Biochemist: What are we starting from, and how does it sit?

The target, a YpoC-like domain-containing protein from Bacillaceae: MSRFHTDLFQAWKKKSPEIGLLFREKKYQQAVSPMQSNLKQFKQALALLNGTDESVLDVNTLKHKPINVVERMLYIEENLSQYHAFIQLQALYEELEKLYAKVAILEAYQE

The starting design, an 81-residue minibinder: DEERSEIVAYAIKYLQEMFFDIEENEDEGSDESSEQRLEDILDMAELLRRFIKNNGFSPEVIEAVEELIRAVREYYRRRQQ

Co-folded model of the target and the binder:
């Protein structure tokens, strides 16, 4: 089974408008749980791209990762009820999806 | 081989979905962010096109990537108006 075959990005795209609505309606406490779940899902997708598992993920050793991903994930985890954390999570998912495309192309080039 | 063909199929899928996301959210994205994402898609699609043409992939696979490149370029051109 290819590591590029994952539903995690589609799950995020389905859930993110719901989270955005919670913030727009100022339901900050209600956003905490889905923000936490989708940060965990991001870590799963990051680990999968790099051929490892979330439970043993050492982000400093990853070949393929968004710039400053450690600091950005920590910010989100510490600020789950903040709109700026939601914006940062969206950016991380967009950047990771681009990395999936890039890594697939690079691996095709590897004989 | 089958593994290489599968990887190419996923690369095409990801690029198509990234482009579709830009098209669907045209009014919500910032102009600068969307332009950079389009350029990134084009760069990756051109690299993939070069690979598949040089490695004996079927005309159908080559045409899929070339169609994506044409669609992204046409979309980019329209946004310039």
């Amino acid at each position: 089974m290819s590591r590029f075959h994952t539903d995690l990005f589609q799950a995020w795209k389905k859930k993110s408008p719901e989270i955005g609505l919670l913030f727009r309606e100022k339901k900050y406490q209600q956003a905490v749980s889905p923000m936490q779940s989708n940060l965990k899902q991001f870590k799963q997708a990051l680990a999968l791209l790099n051929g490892t598992d979330e439970s043993v993920l050492d982000v400093n050793t990853l070949k393929h990762k968004p710039i400053n991903v450690v600091e950005r994930m920590l910010y989100i985890e510490e600020n789950l009820s903040q709109y700026h954390a939601f914006i940062q999570l969206q950016a991380l998912y967009e950047e990771l999806e681009k990395l999936y495309a890039k890594v697939a192309i690079l691996e095709a080039y590897q004989e | 081989d089958e593994e290489r063909s599968e990887i190419v199929a996923y690369a095409i899928k990801y690029l198509q979905e990234m482009f579709f996301d830009i098209e669907e959210n045209e009014d919500e994205g910032s102009d600068e962010s969307s332009e950079q994402r389009l350029e990134d898609i084009l760069d990756m699609a051109e690299l993939l096109r070069r690979f598949i043409k040089n490695n004996g992939f079927s005309p159908e696979v080559i045409e899929a990537v070339e169609e994506l490149i044409r669609a992204v370029r046409e979309y980019y051109r329209r946004r310039q108006q």

Structural biologist: The binder lays its first two helices against the target, mainly along the helical stretch from target Glu94 to Tyr109. Its first helix also reaches target Phe4, His5 and Lys13. All structures and binding effects here are computed, not measured.

Biochemist: The first trial is Tyr14Ile, in the binder's first helix. The tyrosine hydrogen-bonds to the backbone of target Phe4 and lies against Phe4, Phe9, Glu97, Tyr100 and Ala101.

Structural biologist: Predicted affinity increases, so the edit stays. Ile14 touches only target Ala101. Binder Ile7 gains target Phe4, while binder Tyr10 trades target Ser2 and His5 for Tyr100. Perhaps the smaller side chain lets the helix settle better.

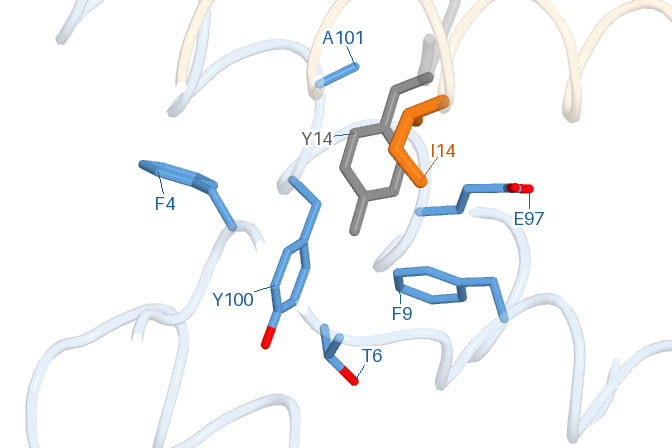
Tyr14Ile near target Phe4, Tyr100 and Ala101, with the old side chain gray, the new one orange and target residues blue. Only one of the repeated predictions is pictured each time, with dashes for its possible hydrogen bonds; the description keeps to bonds found in a majority of the models.

Biochemist: What about Glu6Ala? That glutamate only grazes target His5.

Structural biologist: Predicted affinity is essentially unchanged, and the edit is dropped. Ala6 makes no lasting contact, and a new salt bridge from binder Arg4 to target Glu111 brings no evident benefit.

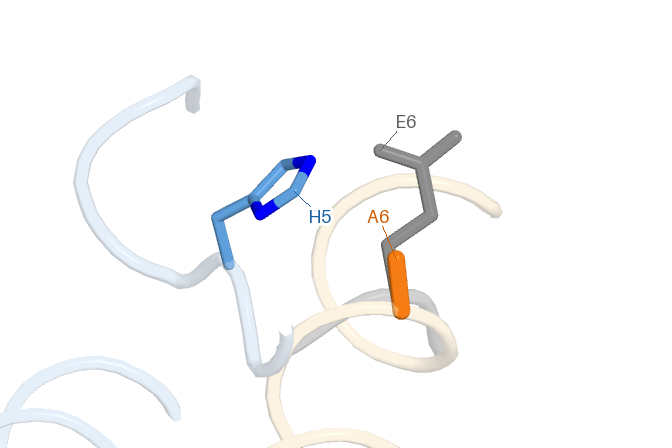
Glu6Ala beside target His5.

Biochemist: Next come Glu28Gln and Arg37Leu. Glu28 has no stable target contact, while Arg37, in the second helix, forms a salt bridge with target Glu94.

Structural biologist: The predicted effect is neutral, so neither is kept. Gln28 stays clear of the target, and Leu37 rests against Glu94, suggesting that the charge pair is dispensable.

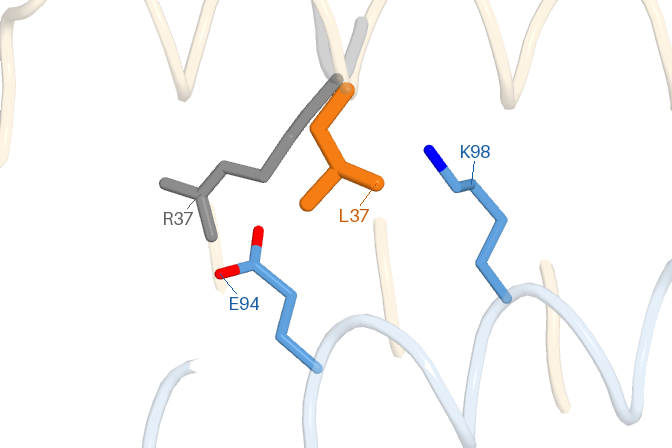
Arg37Leu with target Glu94 and Lys98.

Biochemist: And Tyr10Ala with Glu17Asp? Tyr10 touches target Phe4 and Tyr100. Glu17 hydrogen-bonds to target Gln10 and sits near the like-charged Glu97.

Structural biologist: The predicted effect is positive, and both edits carry forward. Ala10 keeps target Phe4, and binder Ile14 now reaches Tyr100. Asp17 loses target Gln10 but remains near Glu97. Removing the ring may make room for Ile14, though the credit could belong to either edit.

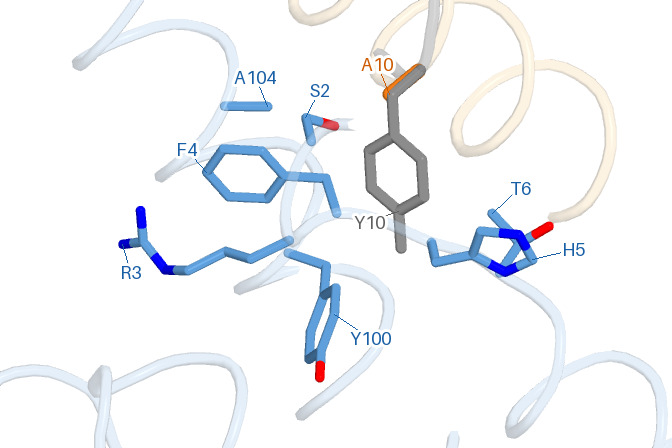
Tyr10Ala near target Phe4, His5 and Tyr100.

Biochemist: Then Glu3Arg and Phe51Val. Glu3 lies near another acid, target Glu111. Phe51, in the second helix, covers target Ala108 and Tyr109, with a backbone hydrogen bond to the latter.

Structural biologist: Predicted affinity decreases sharply, and both are discarded. Arg3 finds no regular partner, and Val51 retains only the packing against Tyr109. The binder shifts, and its Ile7, Ile14 and Leu15 each lose contact with part of the target helix. Valine may be too small to hold this end in place.

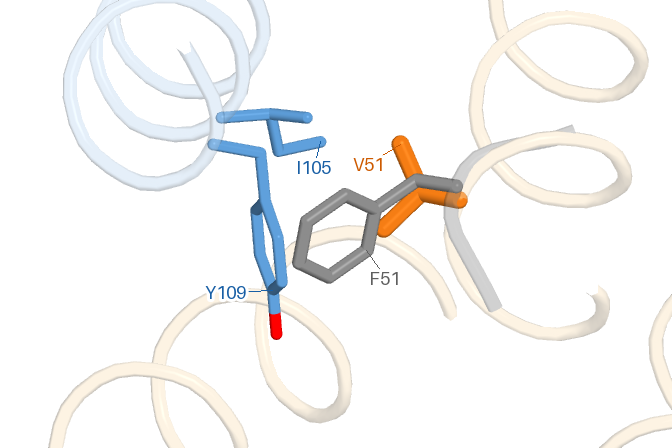
Phe51Val with target Ile105 and Tyr109, the old binder laid onto the new pose.

Biochemist: How about Glu3Asn with Ile7Leu? Glu3 is still near target Glu111, and Ile7 contacts target Ala104 and Ala108.

Structural biologist: This pair increases predicted affinity and joins the best design so far. Asn3 just brushes Glu111, Leu7 spans target Phe4, Glu107 and Ala108, and binder Ala11 gains target Ile105. Less repulsion, a better hydrophobic fit, or both could be responsible.

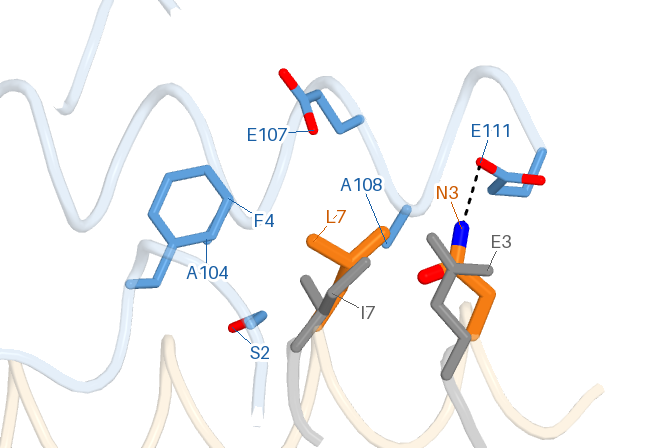
Ile7Leu and Glu3Asn near target Phe4, Glu107, Ala108 and Glu111.

Biochemist: Asn3 hardly reaches target Glu111. What does Asn3Arg do?

Structural biologist: It leaves predicted affinity about level, so Asn3 remains. Arg3 does form a salt bridge with Glu111, but a pair near both chain ends may be too mobile and solvated to add much.

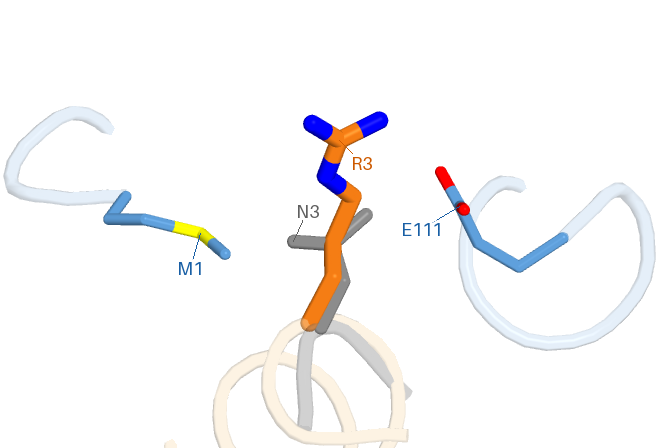
Asn3Arg with target Met1 and Glu111.

Biochemist: Now Glu6Gln and Leu48Lys. Glu6 skims target Ser2 and His5, while Leu48, in the second helix, sits against target Ile105.

Structural biologist: The predicted effect is strongly negative, and the pair is rejected. The binder cannot be placed reliably, so its new contacts are unknown. I suspect the charge introduced beside hydrophobic Ile105, since position 6 tolerated alanine, but Lys48 is not tested alone.

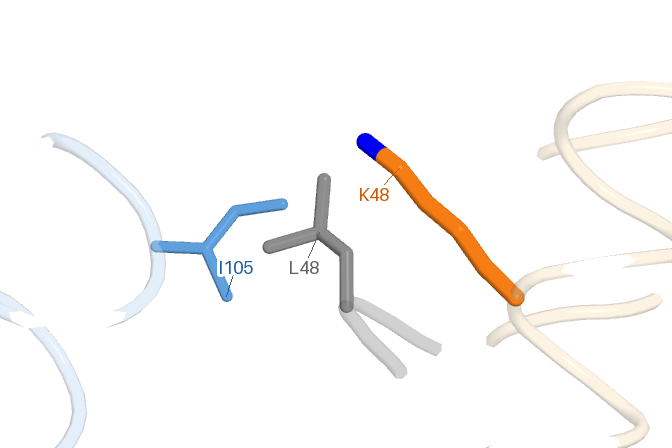
Leu48Lys beside target Ile105, the variant laid onto the earlier design's pose.

Biochemist: What of Ala10Gln with Phe51Asn? Ala10 lightly touches target Phe4 and His5, and Phe51 covers target Ala108 and Tyr109.

Structural biologist: There is a large decrease in predicted affinity, so neither stays. Gln10 meets Phe4. Asn51 keeps Tyr109 but misses Ala108, and binder Leu47 loses its hold on Tyr109. A small polar side chain probably replaces the ring poorly, though Gln10 may contribute.

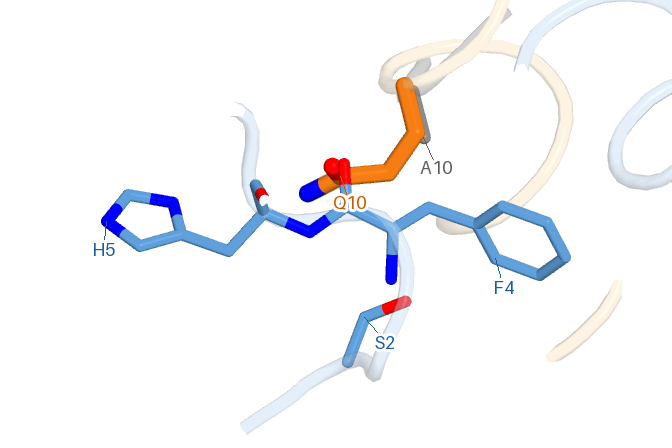
Ala10Gln near target Ser2, Phe4 and His5.

Biochemist: Consider Met18Phe and Leu47Met. Met18 lies along target Glu97 and Lys98. Leu47 contacts target Ile105 and Tyr109, with a backbone hydrogen bond to Tyr109.

Structural biologist: Predicted affinity decreases, and both are set aside. Phe18 swaps target Glu97 for Glu94, while Met47 keeps the old contacts and adds target Leu106. A rigid ring may fit poorly among those long charged side chains, but the contacts don't settle the cause.

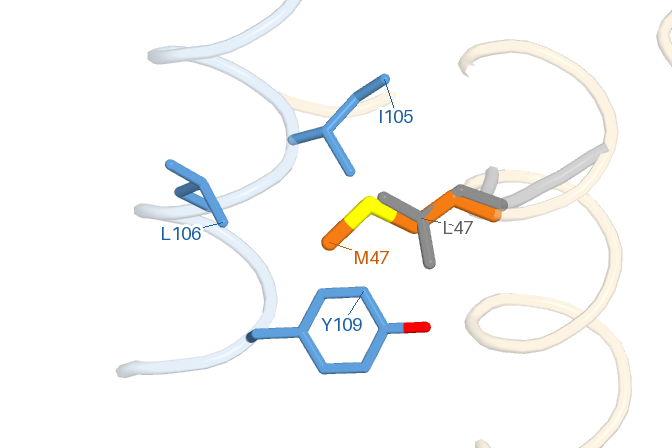
Leu47Met with target Ile105, Leu106 and Tyr109.

Biochemist: And Leu7Val with Asp21Trp? Leu7 touches target Phe4, Glu107 and Ala108, and Asp21 touches target Lys13.

Structural biologist: The predicted effect is negligible, so neither is adopted. Both keep their partners, with Val7 adding target Met1 and Trp21 adding target Pro17, but binder Ala11 loses target Ile105. Gains and losses may cancel.

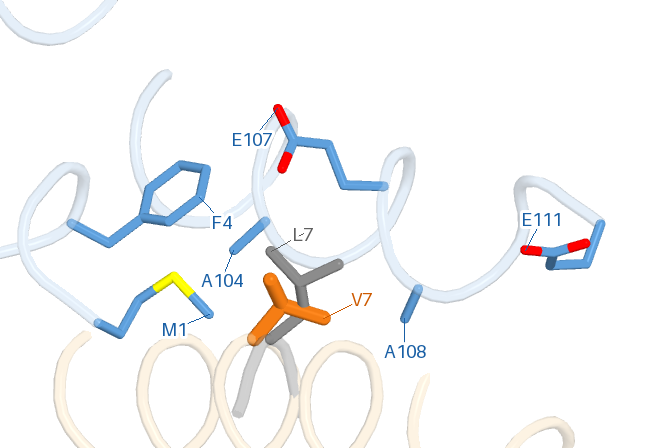
Leu7Val near target Met1, Phe4, Glu107 and Ala108.

Biochemist: Next, Asp31Gln and Arg37Lys. Asp31 is in a loop with no lasting target contact, and Arg37 both leans on and pairs with target Glu94.

Structural biologist: Predicted affinity holds steady, and the edits are left behind. Gln31 finds no partner, and Lys37 preserves the salt bridge, as expected of another long, positive side chain.

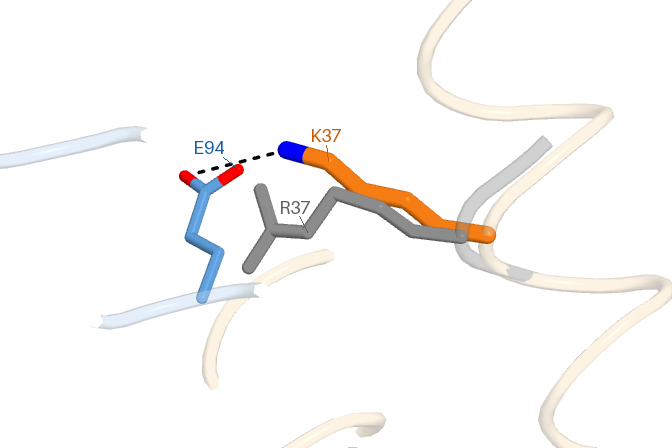
Arg37Lys beside target Glu94.

Biochemist: What if Arg37Lys comes with Glu28Lys? The starting points are that same bridge to target Glu94 and a Glu28 that stays off the target.

Structural biologist: Again the predicted effect is neutral, and nothing is kept. Lys37 pairs with Glu94, while Lys28 makes no consistent contact, which probably explains why reversing its charge matters so little.

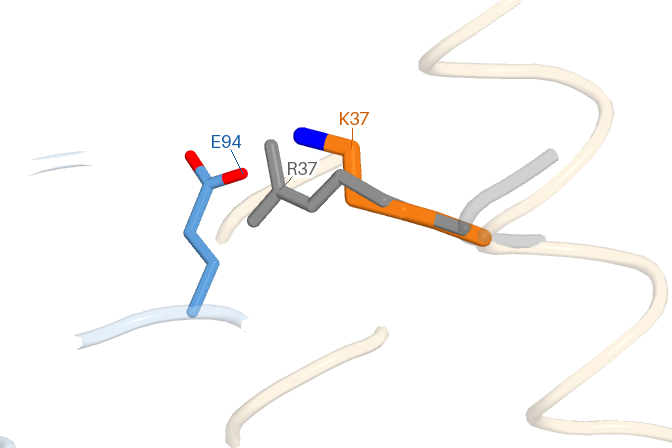
Arg37Lys with target Glu94.

Biochemist: Then Arg37Leu with Leu47Ile, replacing the partner of target Glu94 and the leucine against target Ile105 and Tyr109?

Structural biologist: Predicted affinity barely moves, so the best design so far stands. Leu37 touches target Glu94 and Lys98. Ile47 loses Ile105 but keeps its packing and backbone hydrogen bond with Tyr109, which may be the more useful contact.

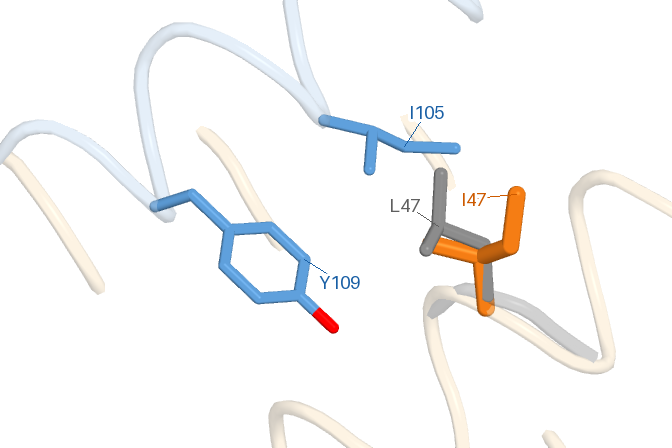
Leu47Ile with target Ile105 and Tyr109.

Biochemist: How do Phe51Val and Ala71Ser fare? Phe51 covers target Ala108 and Tyr109, while Ala71, in the third helix, is off the interface.

Structural biologist: The predicted effect is severely negative, and both are discarded. Val51 touches target Ile105 and Tyr109, and Ser71 makes no stable contact. The binder shifts, its Leu7 leaving target Glu107 and Ala108. Every replacement of Phe51 so far loses Ala108 and fares badly, which implicates the ring, although each comes with another edit.

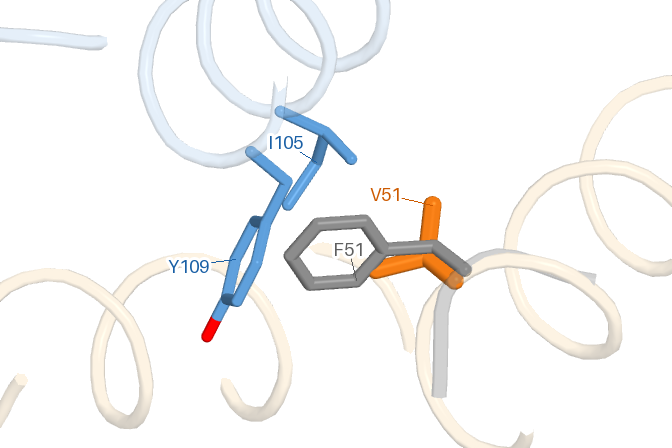
Phe51Val with target Ile105 and Tyr109, the old binder laid onto the new pose.

Biochemist: What about Asn3Arg with Arg4Glu? Asn3 grazes target Glu111, and Arg4 rests against it.

Structural biologist: Predicted affinity stays much the same, and neither is retained. Binder Arg3 forms salt bridges with target Glu107 and Glu111 but also nears the target's own Arg3. Glu4 still touches Glu111. Attraction and repulsion may offset each other.

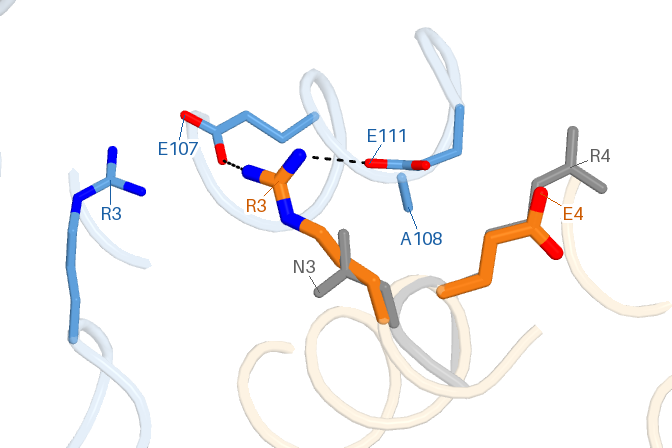
Asn3Arg and Arg4Glu near target Arg3, Glu107 and Glu111.

Biochemist: And Arg4Glu with Glu6Val? Arg4 touches target Glu111, and Glu6 brushes target Ser2 and His5.

Structural biologist: There is no appreciable predicted effect, so both are dropped. Glu4 stays against Glu111 despite the like charge, and Val6 has no regular contact. This edge seems fairly indifferent to charge.

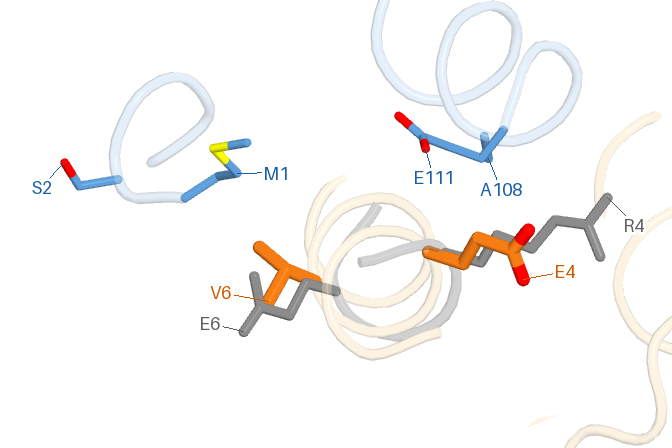
Arg4Glu and Glu6Val near target Met1, Ser2 and Glu111.

Biochemist: Now Ala11Val and Met18Trp, both in the first helix. Ala11 meets target Ile105, and Met18 lies along target Glu97 and Lys98.

Structural biologist: Predicted affinity decreases steeply, and neither is kept. No trustworthy binding arrangement emerges, so I can't describe new contacts. Both edits add bulk at the interface, and either could push the helix away.

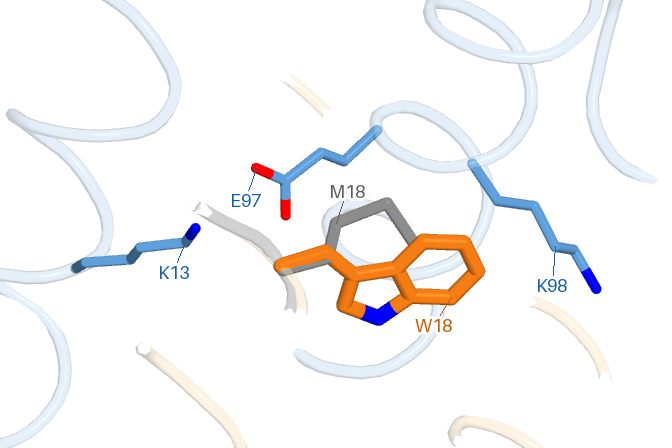
Met18Trp near target Lys13, Glu97 and Lys98, the variant laid onto the earlier design's pose.

Biochemist: What does Met18Leu do alone, against target Glu97 and Lys98?

Structural biologist: The predicted effect is neutral, so Met18 stays. Leu18 keeps both partners, and binder Ile14 gains target Glu97. A similarly sized aliphatic side chain seems to fit, whereas both variants with a ring here, each carrying another edit, fare worse.

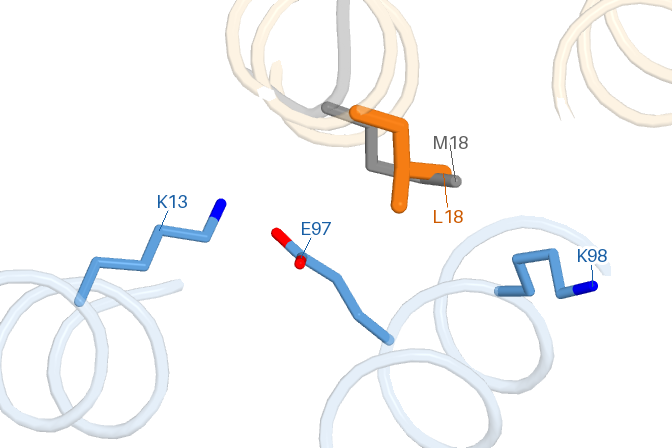
Met18Leu with target Lys13, Glu97 and Lys98.

Biochemist: Which design comes out best overall?

Structural biologist: The one carrying Glu3Asn, Ile7Leu, Tyr10Ala, Tyr14Ile and Glu17Asp. Its predicted affinity is far above the start's, and its interface is modelled with confidence.

Its sequence: DENRSELVAAAIKILQDMFFDIEENEDEGSDESSEQRLEDILDMAELLRRFIKNNGFSPEVIEAVEELIRAVREYYRRRQQ

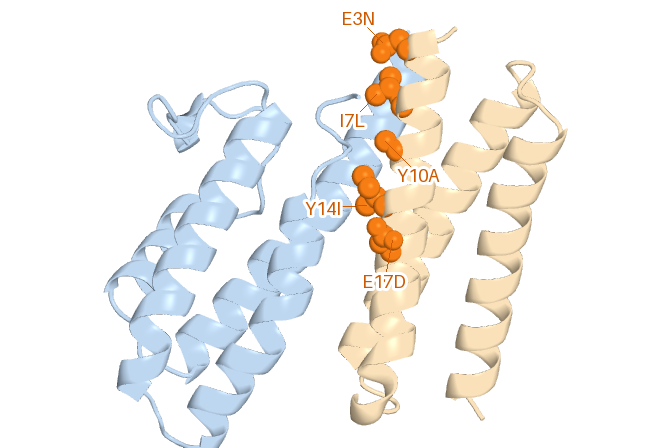
The whole final complex, with the target pale blue, the binder pale orange and side chains that differ from the start as orange spheres.

Biochemist: So what does this target want from a binder?

Structural biologist: The predictions favor a hydrophobic face along the target helix. In the binder's first helix, that means Leu7 by target Phe4 and Ala108, a small Ala11 against Ile105, Ile14 and Leu15 over Ala101, and methionine or leucine at 18 along Glu97 and Lys98. Isoleucine beats tyrosine at binder position 14, and the best design also has a small residue at 10.

In the second helix, binder Met44, Leu47 and Leu48 gather around target Ile105, and Phe51 covers target Ala108 and Tyr109. Binder Asp40 pairs with target Lys98, though it goes untested, as do Leu15 and Met44.

Salt bridges from binder positions 3, 4 and 37 appear to add little. Judging from paired edits, the predictions argue against shrinking Phe51, putting a charge at 48, or crowding positions 11 and 18.